# Mutations in a minibinder against a CREG-like beta-barrel protein

The target was a CREG-like beta-barrel domain-containing protein from Burkholderiaceae.

Target sequence: MNIPVTAPIQLLHAQSVGMLATHARQPAGFPFPTVLPYAPDAHHCPVVLVSRLAEHTRNLVADSRAGFLVYDPALDVSNTERVTIVGRFEPTDEAGGTLARRYLRYHPEAERYLALGDFVFYLLRPQRIRYIGGFGAMGWLDAAQWDGFPALAEHEEQALIDALTPGDAAARGFRLLGVDRFGADWVQHGRRARVALNEPQNDLETLHAALAAELRRLG

Starting binder sequence: SDRILEELERVARGDPRLRRFVEALRRAMQARNAREQQRAQAEIRREAERALSPDLARAVLLPQKFVDVPPEDFGRKIRLITKLVLEGLR

Modelled complex:
């Protein structure tokens, strides 16, 4: 059964830590789960910053096939959603570029690891996605459904962040992290949250208006 | 090489808590087996929390960045931590 892409995308953007499953090298081929921070890229794909020394990084170098699980651990198990993305987790050649700048908005503390030179960005390219919502709400998605809406260019996203950030944001401890056609991610006083739009917006003016309306309701 | 540790030792000269942390890093570089490595990690945790700012201590102790390193690469892990701390103090 196929489901709308909106719910699993909203879940991916709402969390900041996920579970990575790699193929162990010893014993060969066994599942090897770990936990790490992530941020979505402009295409809603998980991005992680990993040390070349870490076991899961060495596993990915040997075999890029991976699973990535996101759920909200604060919710009771009967009410929690989860999304599992399977695909290839591979290094990106844009270290220091658009992807890195976006990741650092979500995780500014990560800048210190980049200075070391031993850390590399990895990007998960989805092949198949499993979503489980509440009781009875579940389904599969393919890569085309996941990437079915055009991403914002970096300058478009930045312009929207600038336009939507109130003048007193710093005094309120408020910062926008990212904008996409499905919503916006922010932090206030260290707490992550997401504005979820009812439907994705293809036009920049309607996206701006929809996000502005939702952010005003919260403020 | 031990140049980054020596530089961190120079930075620590006037700070007794930071000196103890740097000594923990030095002892960790000398660990020869898994038991000594475990003790060294526990010591680094304690001394980092005492000597470093909360933000820098958290960065040093973040498990997904440093703890999950194979035992044969323990020395590389300690050098990376030393580099991180030196950059964080500049």
């Amino acid at each position: 059964m196929n489901i709308p892409v909106t719910a699993p995308i909203q879940l991916l953007h709402a969390q900041s830590v996920g579970m990575l499953a790699t193929h162990a090298r010893q014993p060969a081929g066994f599942p090897f789960p770990t936990v790490l921070p992530y941020a979505p890229d402009a295409h809603h794909c998980p991005v992680v910053l990993v040390s070349r020394l870490a076991e899961h990084t060495r596993n990915l170098v040997a075999d890029s096939r991976a699973g990535f699980l996101v759920y909200d651990p604060a919710l009771d198990v009967s009410n929690t959603e989860r999304v599992t993305i399977v695909g290839r987790f591979e290094p990106t050649d844009e270290a220091g570029g658009t992807l890195a700048r976006r990741y650092l908005r979500y995780h500014p503390e990560a800048e210190r690891y980049l200075a070391l030179g031993d850390f590399v960005f990895y990007l998960l390219r989805p092949q198949r996605i499993r979503y489980i919502g509440g009781f009875g709400a579940m389904g599969w998605l393919d890569a085309a459904q996941w990437d079915g809406f055009p991403a914002l260019a970096e300058h478009e996203e930045q312009a929207l962040i600038d336009a939507l950030t109130p003048g007193d944001a710093a005094a309120r401890g408020f910062r926008l992290l990212g904008v996409d056609r499905f919503g916006a991610d922010w932090v206030q006083h260290g707490r992550r949250a997401r504005v979820a739009l009812n439907e994705p917006q293809n036009d920049l003016e309607t996206l701006h208006a929809a996000l502005a309306a939702e952010l005003r309701r919260l403020g | 090489s031990d140049r980054i540790l020596e530089e961190l030792e120079r930075v620590a000269r006037g700070d007794p808590r930071l000196r103890r942390f740097v000594e923990a890093l030095r002892r960790a570089m000398q660990a020869r087996n898994a038991r000594e490595q475990q003790r060294a990690q526990a010591e680094i945790r304690r001394e980092a929390e005492r000597a470093l700012s909360p933000d820098l201590a958290r960065a040093v102790l973040l498990p997904q960045k440093f703890v999950d390193v194979p035992p044969e690469d323990f020395g590389r892990k300690i050098r990376l931590i030393t580099k991180l701390v030196l950059e964080g103090l500049r």

All structures and binding effects described here were predicted by computation, not measured in a laboratory.

## Round 1: p.Gln64Tyr + p.Leu84Glu

In the starting binder, the first baseline, Gln64 in helix 4 lay against target Leu36 and Pro37, while Leu84 in helix 5 met target Arg112, Tyr113 and Leu116. With tyrosine and glutamate substituted, predicted binding was weaker, and the binder could not be placed reliably. Burying a charge at 84 may have been costly, although the bulkier residue at 64 could also have contributed.

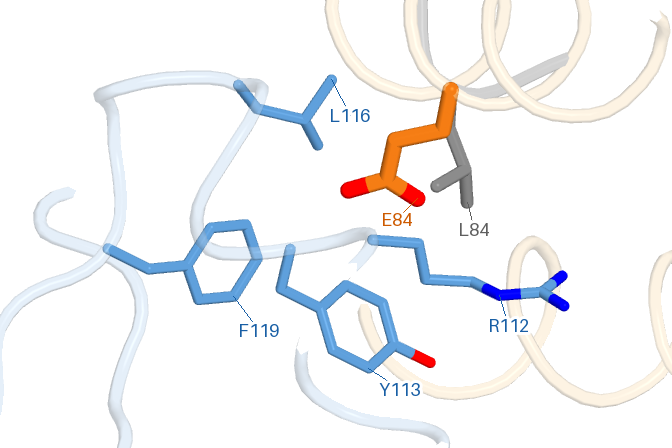
p.Leu84Glu overlaid on the earlier pose near target Arg112, Tyr113 and Leu116, with the old side chain gray, the new one orange and target residues blue. The close-ups each come from a single predicted structure, whose polar contacts are dashed; the text goes by what most predictions agree on, which may be fewer bonds.

## Round 2: p.Ala59Glu + p.Leu80Phe

Binder Ala59 in helix 4 touched target Arg112 and hydrogen-bonded through its backbone to Tyr113. Binder Leu80 in helix 5 rested on target Leu116, Asp118 and Phe119. The double mutant scored below the baseline and had no dependable pose. Both replacements were larger, so either may have crowded the interface.

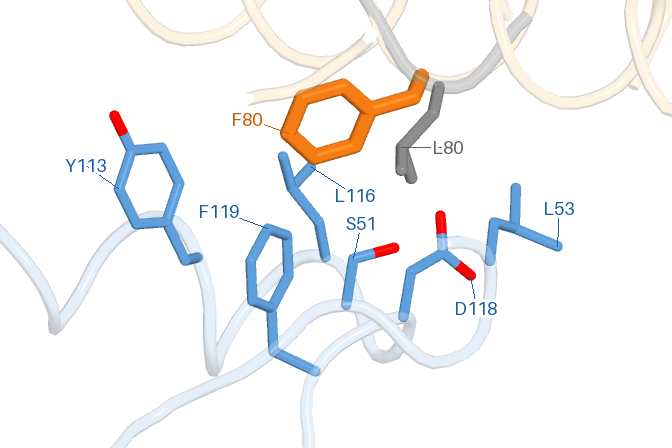
p.Leu80Phe beside target Leu53, Leu116, Asp118 and Phe119.

## Round 3: p.Glu87Leu

Glu87, in binder helix 5, had no persistent contact with the target. Leucine made the modelled interaction stronger and was carried into the new baseline. It only grazed target Ala115 and Leu116, but a nonpolar side chain probably suited that hydrophobic edge better than a carboxylate. Leucine also favors helices.

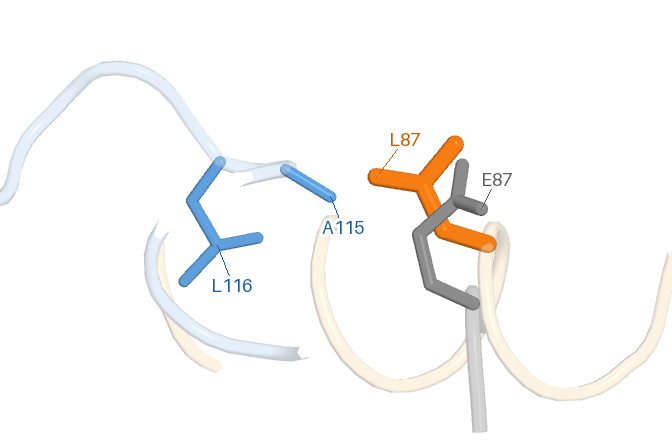
p.Glu87Leu beside target Ala115 and Leu116.

## Round 4: p.Asp55Ser + p.Ala59Ser

Binder Asp55 in helix 4 held target Arg112 through a salt bridge and a backbone hydrogen bond, and binder Ala59 contacted target Arg112 and Tyr113. Predicted binding was weaker with two serines. Both hydrogen-bonded to Arg112, and binder Leu56 settled against it, but in this setting these gains apparently did not repay the lost salt bridge and backbone bonds.

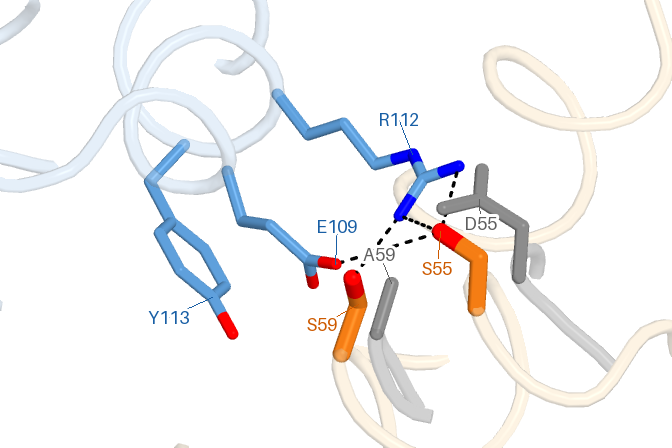
p.Asp55Ser + p.Ala59Ser near target Glu109, Arg112 and Tyr113.

## Round 5: p.Asp55Gln + p.Pro63Val + p.Leu84Lys

Binder Asp55 paired with target Arg112, binder Pro63 in helix 4 leaned on target Tyr113, and binder Leu84 contacted both of these and target Leu116. The triple mutant scored far below the baseline, with no trustworthy pose. Glutamine could not form the salt bridge, and lysine would bring a positive charge near Arg112. Either was a plausible cause, and the valine's role remained unknown.

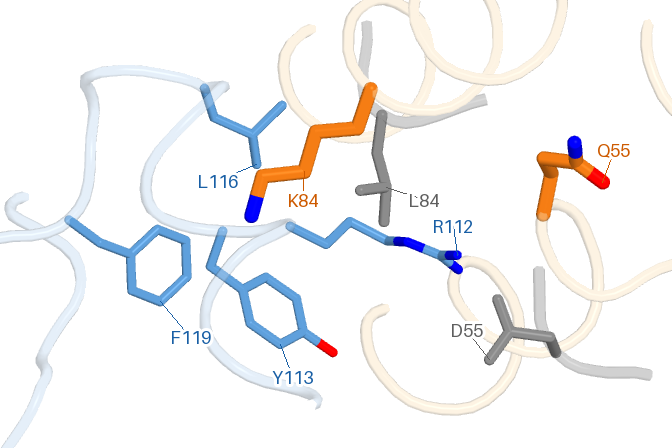
p.Asp55Gln + p.Leu84Lys overlaid on the earlier pose near target Arg112, Tyr113 and Leu116.

## Round 6: p.Pro70Ala + p.Leu80Val + p.Leu84Glu

Pro70, in the binder loop between helices 4 and 5, touched target Arg58, while binder Leu80 and Leu84 shared target Leu116. The modelled interaction became much weaker, and the binder's placement was uncertain. Every variant with a charge at 84 had now lost its pose, suggesting a need for nonpolar packing there, although each carried other mutations. Here a shorter residue at 80 or a looser loop might also have mattered.

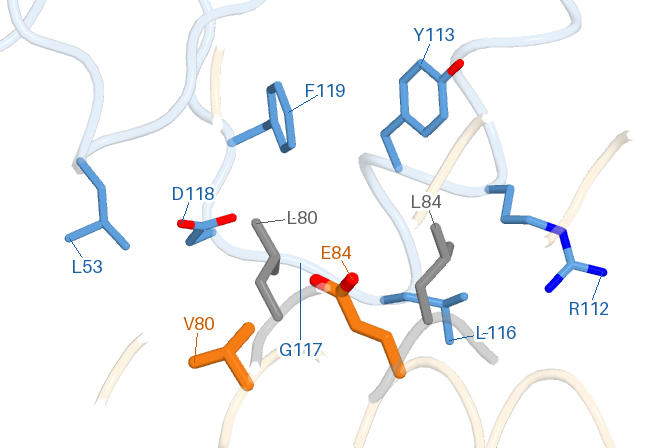
p.Leu80Val + p.Leu84Glu near target Arg112, Tyr113, Leu116 and Phe119.

## Round 7: p.Leu56Val

Leu56 in binder helix 4 just brushed target Arg112. The valine variant scored below the baseline. Val56 made no lasting target contact, although binder Leu87 sat more closely against target Leu116. Valine's shorter reach and poorer fit to a helix could each explain the loss.

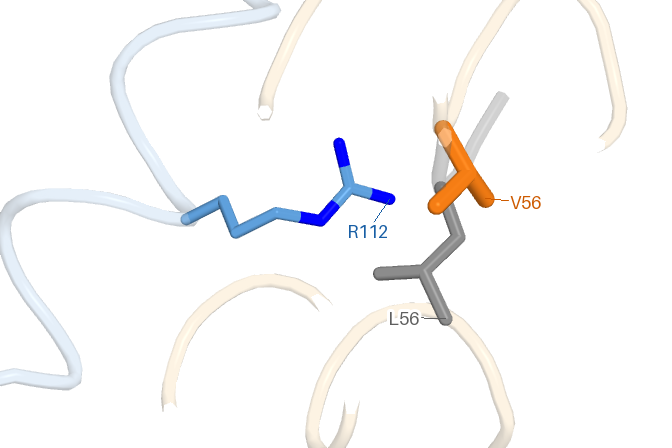
p.Leu56Val near target Arg112.

## Round 8: p.Ala59Ser

Binder Ala59, which lay against target Arg112 and bonded through its backbone to Tyr113, was now changed alone. Predicted binding was weaker. Serine kept the backbone bond and exchanged packing for a hydrogen bond to Arg112, while binder Leu87 again moved against target Leu116. With binder Asp55 already engaging the arginine, another polar partner may have offered too little.

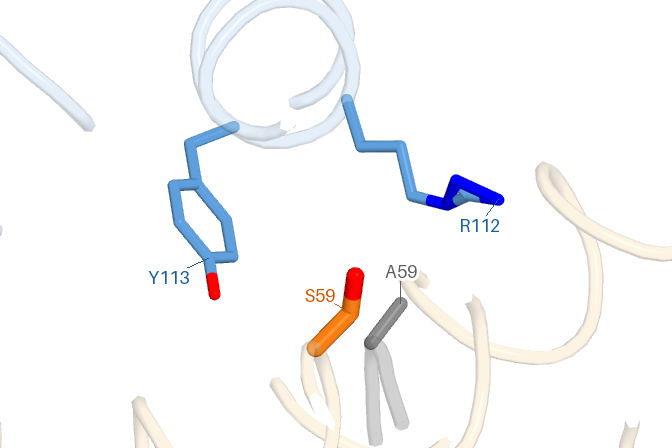
p.Ala59Ser beside target Arg112 and Tyr113.

## Round 9: p.Asp68Ser

Binder loop residue Asp68 formed a backbone-to-backbone hydrogen bond with target Glu55. With serine, the modelled interaction grew weaker and no reliable pose emerged. Serine could make the same bond, so the contacts did not explain this result. The aspartate side chain perhaps helped to shape the loop.

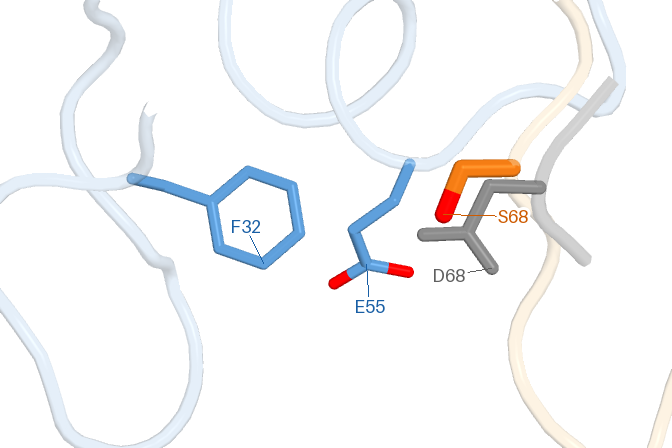
p.Asp68Ser near target Phe32 and Glu55.

## Round 10: p.Arg13Ala + p.Pro63Leu

Arg13 in binder helix 1 made no regular target contact, whereas binder Pro63 rested on target Tyr113. Predicted binding was far stronger, and both mutations entered the baseline. Leu63 kept the Tyr113 contact, binder Leu62 lost its own, and Ala13 remained off the interface. Leucine at 63 was the likelier cause, since it restored a backbone hydrogen-bond donor within helix 4 and offered the ring more nonpolar surface, but neither mutation was tested alone.

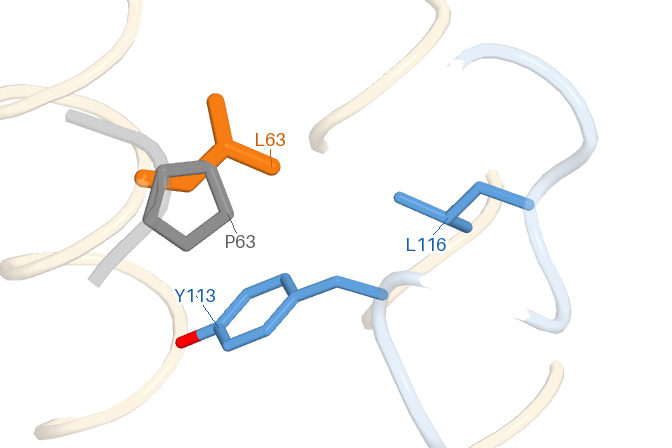
p.Pro63Leu beside target Tyr113 and Leu116.

## Round 11: p.Asp68Asn + p.Lys83Glu + p.Leu87Val

Binder Asp68 bonded to the backbone of target Glu55. In binder helix 5, Lys83 lay along target Leu116 and hydrogen-bonded to its backbone, and Leu87 lightly touched target Ala115 and Leu116. This combination scored below the baseline.

Asn68 and Val87 preserved their predecessors' contacts, and binder Val67 gained target Ala54. Glu83 kept its packing but lost the hydrogen bond, and binder Leu80 slipped off Leu116. The charge reversal was the most plausible cause, because a carboxylate cannot donate a hydrogen bond to a backbone carbonyl, though its effect was not isolated.

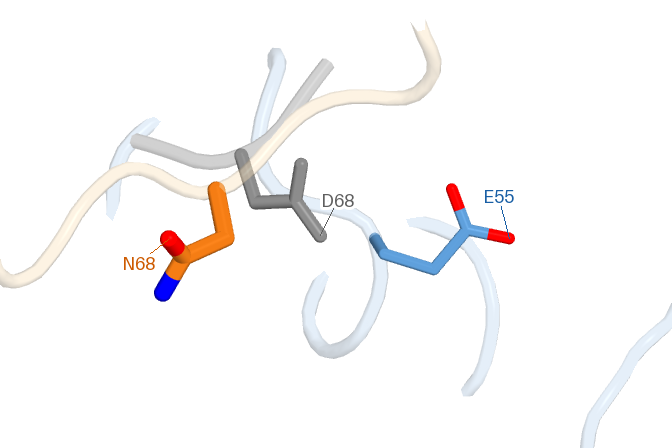
p.Asp68Asn beside target Glu55.

## Round 12: p.Asp55Ser + p.Ala59Ser + p.Phe66Leu

In the current baseline, binder Asp55 formed a salt bridge with target Arg112, binder Ala59 contacted target Arg112 and Tyr113, and Phe66 in binder helix 4 covered target Val35, Leu36 and Pro37. The modelled interaction became stronger, and all three mutations were retained.

Both serines hydrogen-bonded to Arg112, with backbone bonds from Ser55 to Arg112 and from Ser59 to Tyr113. Leu66 touched Leu36 and Pro37 but not Val35. Binder Leu56 gained target Arg112, binder Leu62 regained target Tyr113, and binder Val67 exchanged target Phe119 for Leu53. The smaller residue at 66 may have let helix 4 settle into a position that suited the serines. However, the baseline had also acquired Ala13 and Leu63 since round 4, so Leu66 could not take sole credit for the reversal.

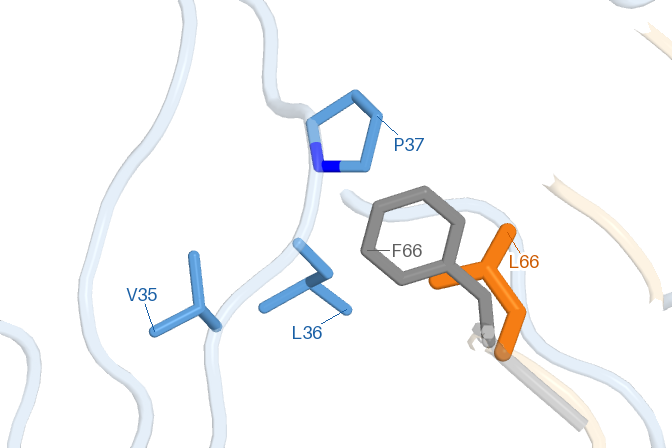
p.Phe66Leu beside target Val35, Leu36 and Pro37.

## Round 13: p.Arg3Pro + p.Arg76Lys + p.Leu86Val

Binder Arg3 in helix 1 and Leu86 in helix 5 had no stable target contacts. Binder Arg76, also in helix 5, lay on target Leu53, close to the like charge of target Arg58. Predicted binding was essentially unchanged, and the baseline stayed. Pro3 and Val86 remained off the interface, while Lys76 kept the Leu53 contact, presumably through its similarly long aliphatic stem.

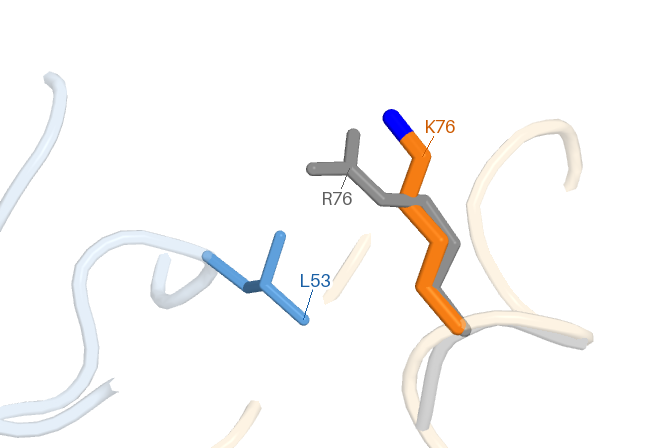
p.Arg76Lys beside target Leu53.

## Round 14: p.Asp15Ser

Asp15, in a binder loop, had no sustained contact with the target. The serine variant scored about level with the baseline and was not adopted. Ser15 made no contact either, consistent with a position that mattered little to the interface.

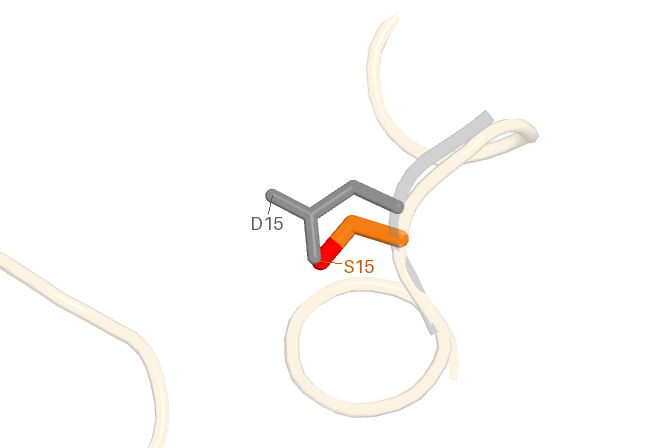
p.Asp15Ser, with no target residue near enough to be drawn.

## Round 15: p.Arg76Val

Binder Arg76 lay against target Leu53 and near target Arg58. Valine left predicted binding weaker, despite removing the neighboring positive charge. Val76 still touched Leu53, but binder Val67 lost target Ser51. Given the tolerance of lysine, a long, helix-compatible side chain seemed more valuable here than relief from repulsion.

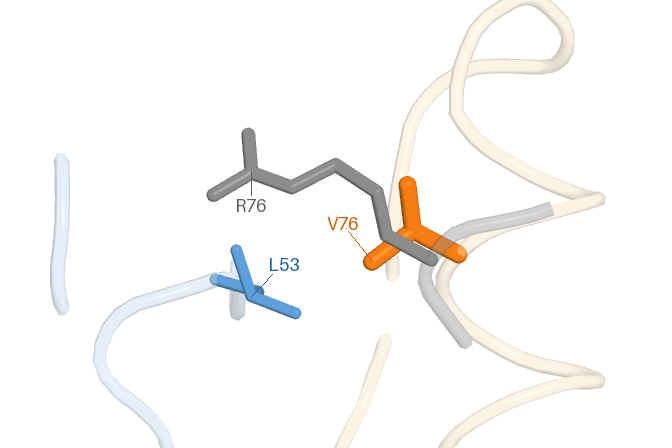
p.Arg76Val beside target Leu53.

## The design with p.Arg13Ala + p.Asp55Ser + p.Ala59Ser + p.Pro63Leu + p.Phe66Leu + p.Glu87Leu

The round 12 design was the best overall. It scored far above the starting binder, and its interface was predicted with confidence.

Final binder sequence: SDRILEELERVAAGDPRLRRFVEALRRAMQARNAREQQRAQAEIRREAERALSPSLARSVLLLQKLVDVPPEDFGRKIRLITKLVLLGLR

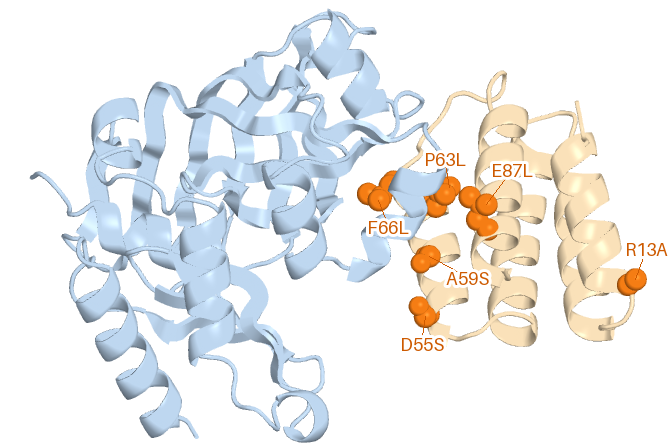
The final complex, with the target pale blue, the binder pale orange and side chains that differ from the start shown as orange spheres.

## What the predictions favored

The interface centered on target Arg112, Tyr113 and Leu116. The predictions favored leucines around them, at binder positions 56, 62 and 63 in helix 4 and 80 and 84 in helix 5. Binder Leu87 extended this nonpolar surface to target Ala115, and Lys83 supplied a hydrogen bond to the backbone of target Leu116. Serines at binder 55 and 59 suited Arg112, but were favored only in the design that also had Leu63 and Leu66, the latter resting on target Leu36 and Pro37.

A second patch lay around target Leu53, which met binder Val67, Val69, Leu80 and a long side chain at 76, where arginine or lysine served. Beside it, binder Asp68 bonded to the backbone of target Glu55, and binder Asp73 formed a salt bridge with target Arg58.

Single mutations argued against valine at binder 56 or 76, serine at 68, glutamate at 87 and serine at 59 without its accompanying changes. Combined mutations suggested, less certainly, avoiding a charge at 84, glutamate at 59 or 83, a larger or smaller residue at 80, and proline at 63.